The target was a MazF family transcriptional regulator.

Target sequence: MRRGEVYRTRERVSERGGKPGFYVVVSRTFVAEHEDVSTVVCAPVYGEVLGLTTEVVLGPEDGLPRTSAIRCDFLTLMFKTKLTHFVSTLSATKLAQLNRALAHALELPLGPGSIAPFR

Starting binder sequence: GPDYSGYTDKQKLQEWWKIDKKFEKFVKELEEELKKGKISKKIFDRKLANKTAEATAAVLALF

All structures and binding effects described here were predicted by a model, and experiments might show otherwise.

## Step 1: E24Q

E24Q left predicted affinity about level with that of the starting design, which remained the template for further changes. In the binder's first helix, Gln24 lay against target Phe79 just as Glu24 had, suggesting that this contact did not need a negative charge.

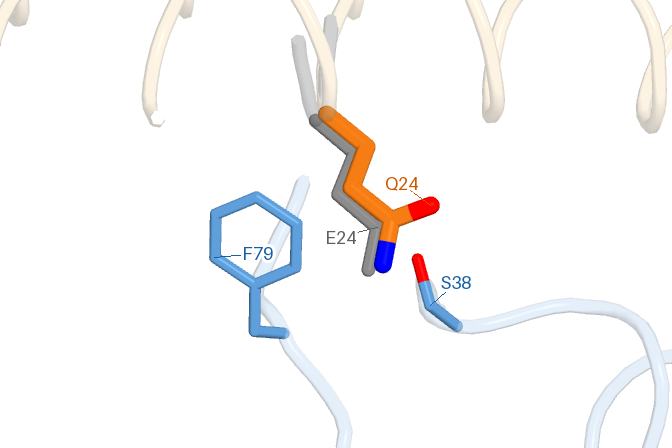
E24Q is shown with the old side chain in gray, the new one in orange, and target Ser38 and Phe79 in blue. These views use one predicted model apiece and draw its polar contacts as dashes; a bond that most other predictions lack is treated as absent in the text.

## Step 2: A55K

A55K, in the second helix, ranked worse and was dropped. Alanine and lysine alike only grazed target Leu77. Contacts shifted along the binder's first helix: some formed, but Lys21 lost its hydrogen bond to the backbone of target Asp36, while binder Asp20 and Phe23 lost packing against target Val37 and Thr39, respectively. The cost may therefore have been indirect.

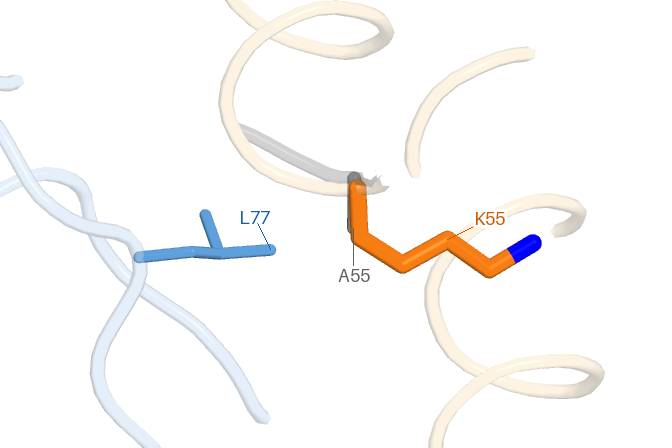
A55K is shown beside target Leu77.

## Step 3: K21N+F23Q+E24D

Predicted affinity fell sharply with K21N+F23Q+E24D, and the template stood. Binder Lys21 had bonded to the backbone of target Asp36, Phe23 had rested on target Thr39 and Phe79, and Glu24 had also met that ring. The variant could not be placed reliably on the target, and no single change could be blamed.

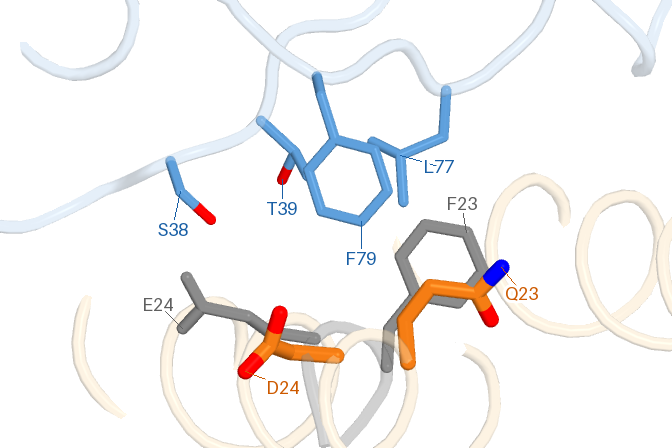
F23Q and E24D appear with target Ser38, Thr39, Leu77 and Phe79.

## Step 4: F23N

F23N ranked far worse and was discarded. Exchanging the ring that covered target Thr39 and Phe79 for a small polar amide was enough to leave the binding mode uncertain. This patch probably needed a large nonpolar partner.

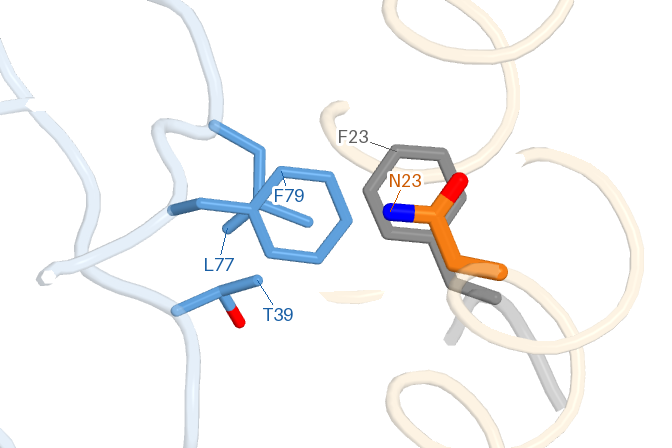
F23N is shown with target Thr39, Leu77 and Phe79.

## Step 5: A61L

With A61L, predicted affinity rose, and the variant became the template. Neither residue at this second-helix position held a steady contact with the target. Elsewhere, binder Phe23 gained packing against target Leu77, and binder Phe63 against target Val41. Binder Trp16 lost its hydrogen bond to target Thr39 and its packing with Val40 and Leu77, while binder Lys12 approached the similarly charged target Arg28. Leucine may have altered how the helices sat, but these mixed shifts gave no clear explanation.

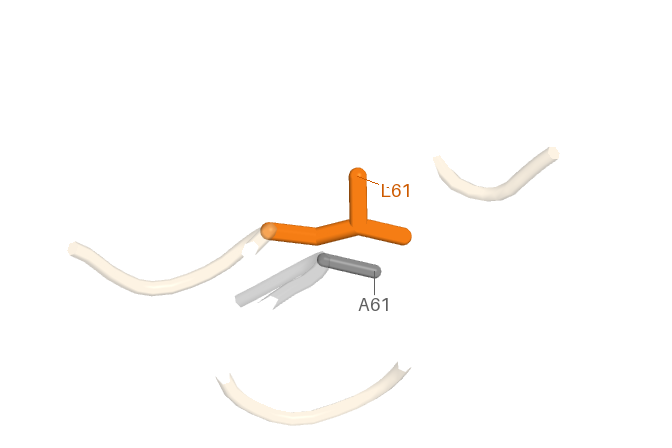
A61L is shown with no target residue near enough to draw.

## Step 6: W17K+V27Y+L60D

The combination W17K+V27Y+L60D ranked far worse than the new template and was not kept. Binder Lys17 formed a salt bridge with target Asp36, where tryptophan had packed, and also met target Val37. Binder Tyr27 preserved the contact with target Phe79, but binder Leu13 lost target Val31. Binder Leu60 had brushed target Val41 and Leu75, whereas aspartate brushed only Leu75. A charge beside this nonpolar surface may have been costly, though it was not tested alone.

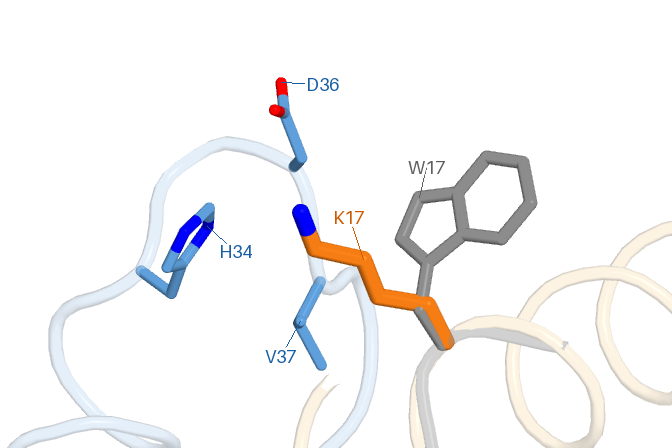
W17K appears with target His34, Asp36 and Val37.

## Step 7: D9P+F23H+V59I

A large fall in predicted affinity ruled out D9P+F23H+V59I. Proline removed binder Asp9's salt bridge to target Arg28 and its packing against Phe30. Binder His23 retained target Phe79 but lost Thr39 and Leu77, while binder Ile59 sat more firmly against target Leu77 than valine had. The first-helix losses were plausible causes, although the three effects were not separated.

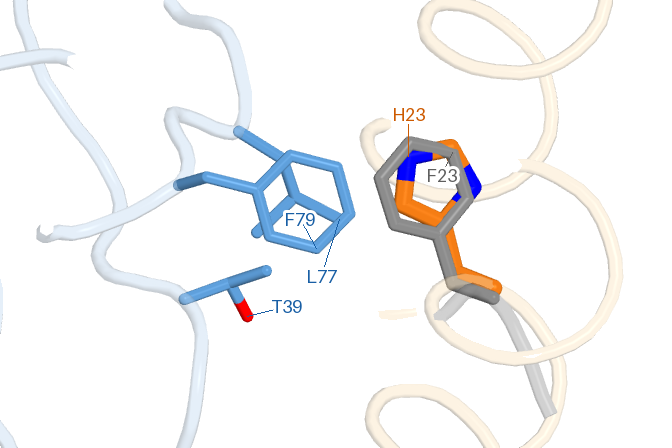
F23H is shown with target Thr39, Leu77 and Phe79.

## Step 8: V59F

V59F ranked far worse, leaving the template in place. Binder Val59 had only skimmed target Val41 and Leu77, and phenylalanine packed against both. Closer contact thus brought no benefit, perhaps because the ring was too bulky for the space beside the second helix.

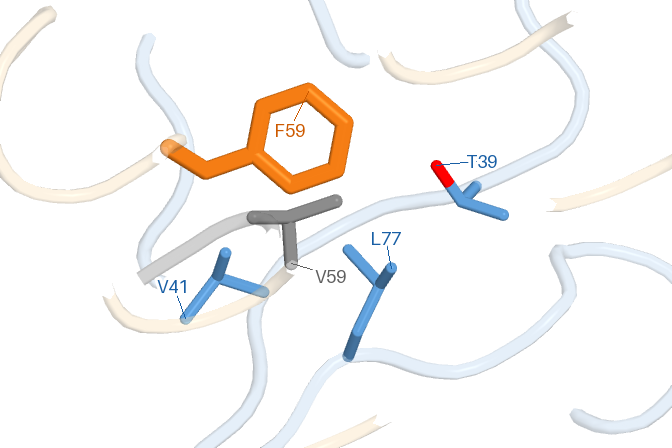
V59F appears beside target Thr39, Val41 and Leu77.

## Step 9: W16F

Predicted affinity rose with W16F, which was carried forward. Binder Trp16 had contacted target Val31 and Val41, whereas phenylalanine lay against target Val31, Val37 and Thr39. Binder Leu60 also settled against target Leu75. The smaller ring probably fitted this largely nonpolar surface more comfortably.

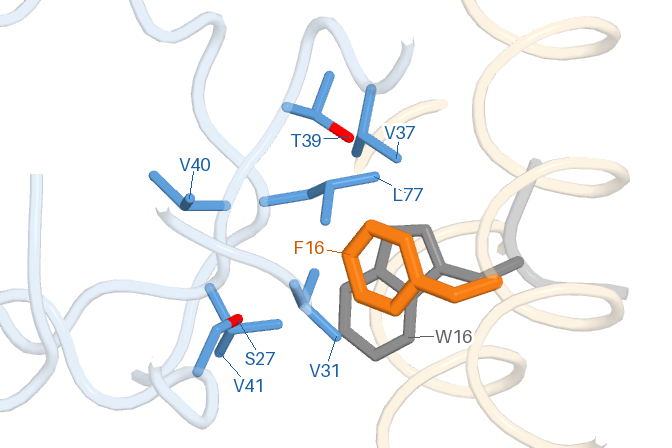
W16F is shown among target residues including Val31, Val37, Thr39 and Val41.

## Step 10: K36S

K36S made no appreciable difference to the ranking and was not adopted. Neither lysine nor serine at this first-helix position engaged the target steadily, consistent with a site outside the interface.

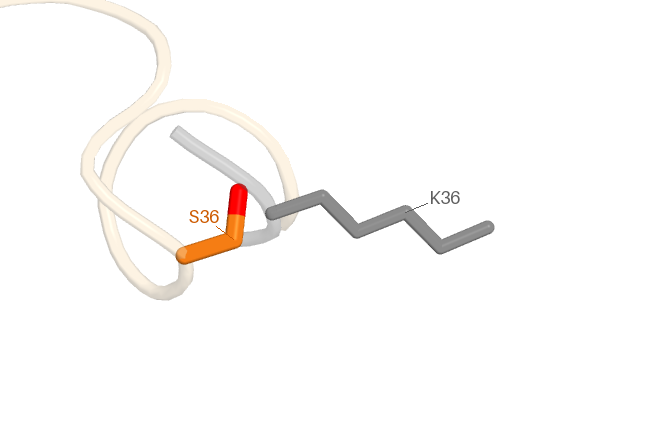
K36S is shown without target residues, none being close enough to draw.

## Step 11: F23Y+A53L+A55R

The variant F23Y+A53L+A55R ranked worse and was set aside. Binder Tyr23 kept phenylalanine's contacts with target Thr39 and Phe79. Binder position 53 still had no steady contact, and Arg55, like alanine, only grazed target Leu77. The contacts did not explain the decline.

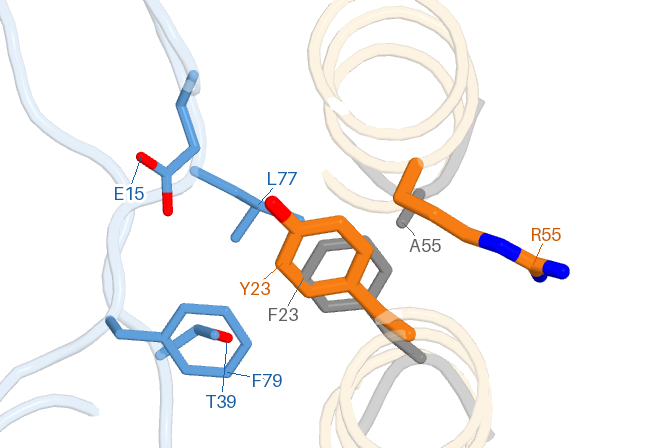
F23Y and A55R appear with target Glu15, Thr39, Leu77 and Phe79.

## Step 12: L13I

Predicted affinity fell with L13I, so leucine stayed. Binder Leu13 had spanned target Phe30, Val31 and His34, but isoleucine reached only Phe30. Binder Phe16 also lost target Thr39, and binder Phe63 lost target Val26 and Val41. Isoleucine branches closer to the backbone, which may have disturbed the wider fit.

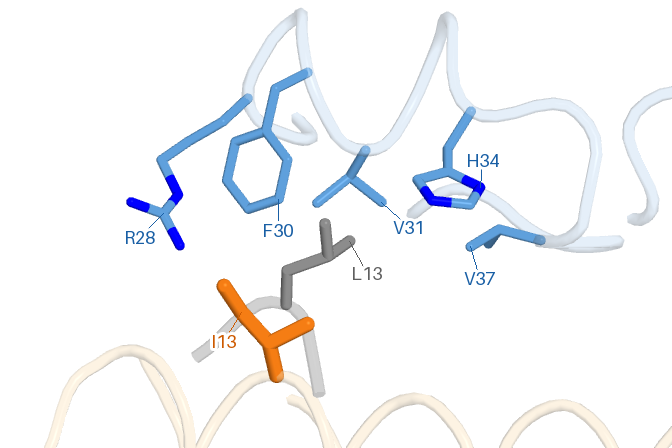
L13I is shown with target Arg28, Phe30, Val31, His34 and Val37.

## Step 13: F23D

F23D ranked far worse and was rejected. Without the ring that had lain on target Thr39 and Phe79, no reliable bound arrangement emerged. As with asparagine, a short polar side chain seemed a poor substitute.

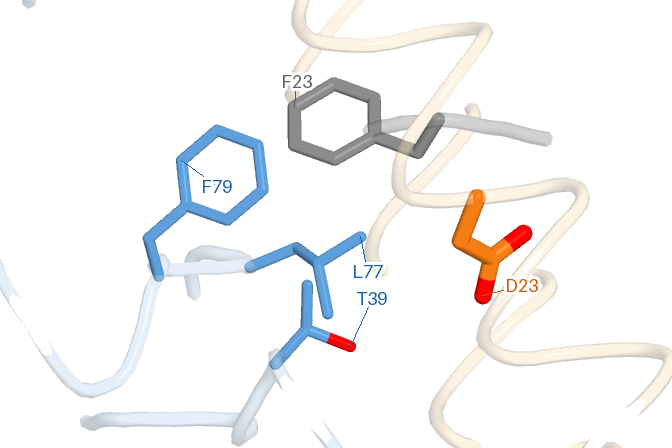
F23D appears with target Thr39, Leu77 and Phe79.

## Step 14: D9G

After D9G, predicted affinity fell, and the template was retained. Glycine gave up the salt bridge to target Arg28 and the contact with Phe30. Binder Leu13 also lost target Val31 and His34, and binder Phe16 lost target Thr39. The aspartate probably helped anchor this end of the first helix, though glycine's flexibility may have contributed.

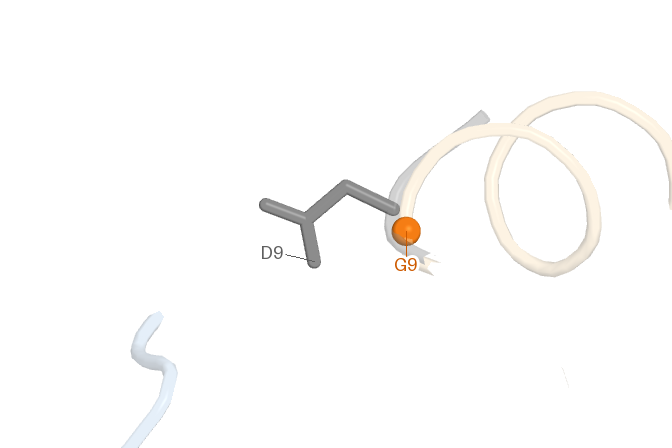
D9G is shown with the old binder laid onto the new pose and no target residue near enough to draw.

## Step 15: W17M+D20Y+K21I

W17M+D20Y+K21I ranked far worse and went no further. In the template, binder Asp20 had hydrogen-bonded to the backbone of target Ser38 and Thr39 and to the Thr39 side chain. Binder Trp17 had rested on target Asp36, and binder Lys21 had bonded to target Ser38 and the Asp36 backbone. The variant had no dependable placement. Tyrosine was unlikely to reproduce aspartate's compact network, but its effect was not isolated.

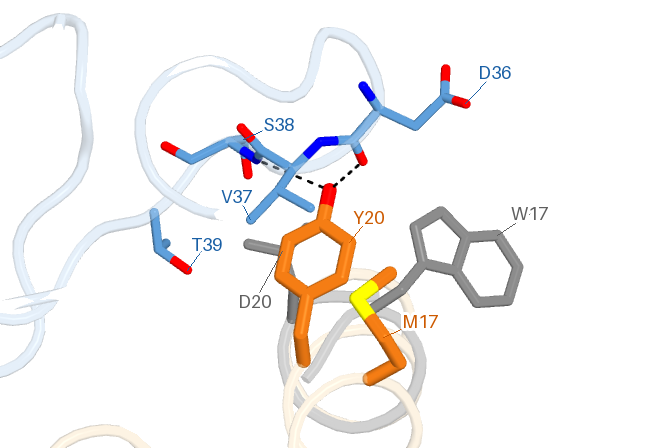
D20Y and W17M appear with target Asp36, Val37, Ser38 and Thr39.

## Step 16: L13G+F26Y+V59A

L13G+F26Y+V59A ranked better, and all three changes entered the template. Binder Gly13 only skimmed target Phe30 and Val31, where leucine had packed against both and His34. Binder Ala59 traded valine's packing against target Leu77 for a light touch on Val41, and binder position 26 still had no steady contact. Binder Leu62 gained a backbone hydrogen bond to target Arg28, while binder Trp17 eased off target Asp36. Smaller side chains may have let the binder reseat, but no single change could be credited.

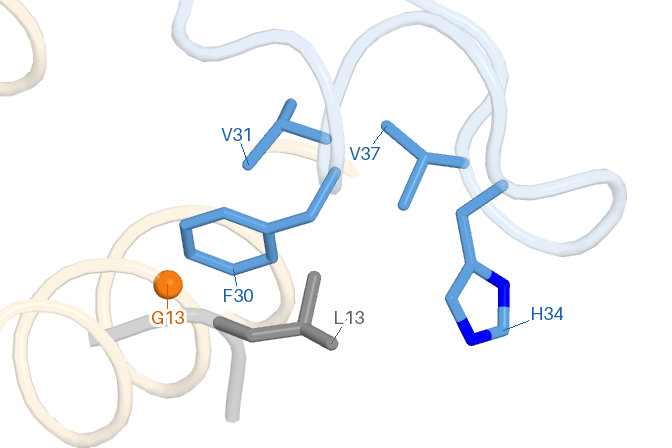
L13G is shown with target Phe30, Val31, His34 and Val37.

## Step 17: E24A

Predicted affinity held roughly steady with E24A, which was not kept. Binder Glu24 had hydrogen-bonded to target Ser38 and leaned on Phe79, whereas alanine scarcely reached either. Those contacts apparently added little.

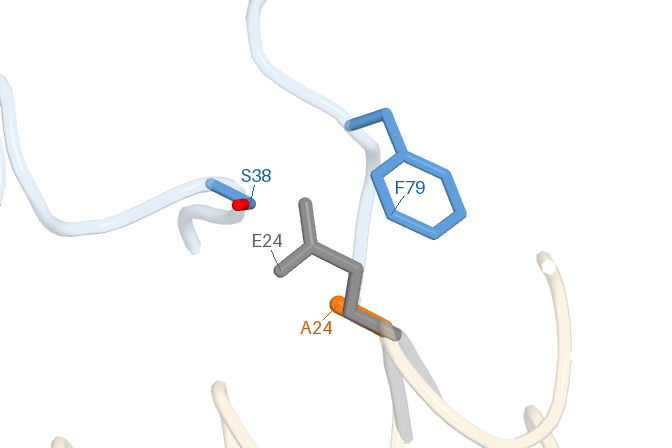
E24A appears beside target Ser38 and Phe79.

## Step 18: W17N

W17N ranked worse, so tryptophan remained. Both side chains made only glancing contact with target Asp36 and Val37, but the backbone hydrogen bond from binder Leu62 to target Arg28 disappeared. The large ring may have helped position the binder indirectly.

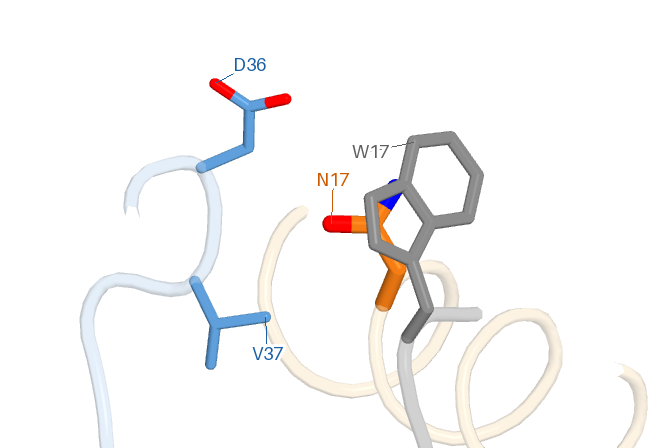
W17N is shown with target Asp36 and Val37.

## Step 19: E31D

The ranking was essentially unchanged by E31D, and the template stood. The shorter aspartate lost binder Glu31's salt bridge to target Arg16, suggesting that this ion pair contributed little.

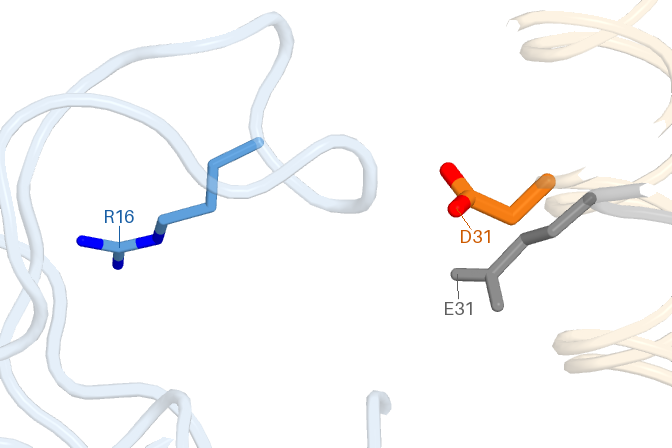
E31D appears with target Arg16.

## Final design and target preferences

The best design came from step 16 and carried L13G+W16F+F26Y+V59A+A61L. It ranked far better than the start, and its interface was predicted with confidence.

Final binder sequence: GPDYSGYTDKQKGQEFWKIDKKFEKYVKELEEELKKGKISKKIFDRKLANKTAEATAAALLLF

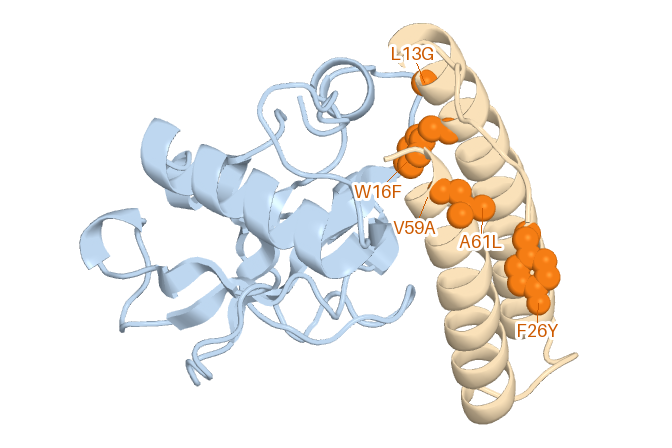
The final complex is shown with the target in pale blue, the binder in pale orange, and side chains that differ from the start as orange spheres.

The predictions favored a first helix with phenylalanine at binder position 16, against target Val31, Val37, Thr39 and Leu77, and at position 23, against target Thr39, Leu77 and Phe79. They also favored binder Asp9 opposite target Arg28, tryptophan over asparagine at position 17 and, on less direct evidence, binder Asp20 bonded to the backbone of target Ser38 and Thr39.

In and beyond the second helix, binder Thr56 bonded to the backbone of target Leu77, while binder Leu60 and Phe63 covered a nonpolar patch including target Val41, Leu75 and Leu106, although none was tested alone. Leucine was preferred at binder position 61 despite lacking a steady contact, and positions 24, 31 and 36 tolerated the single changes tried. The predictions disfavored short polar residues at binder position 23, phenylalanine at 59, lysine at 55, glycine at 9 and isoleucine at 13. Small residues at 13 and 59 were favored as tested, together and alongside Tyr26.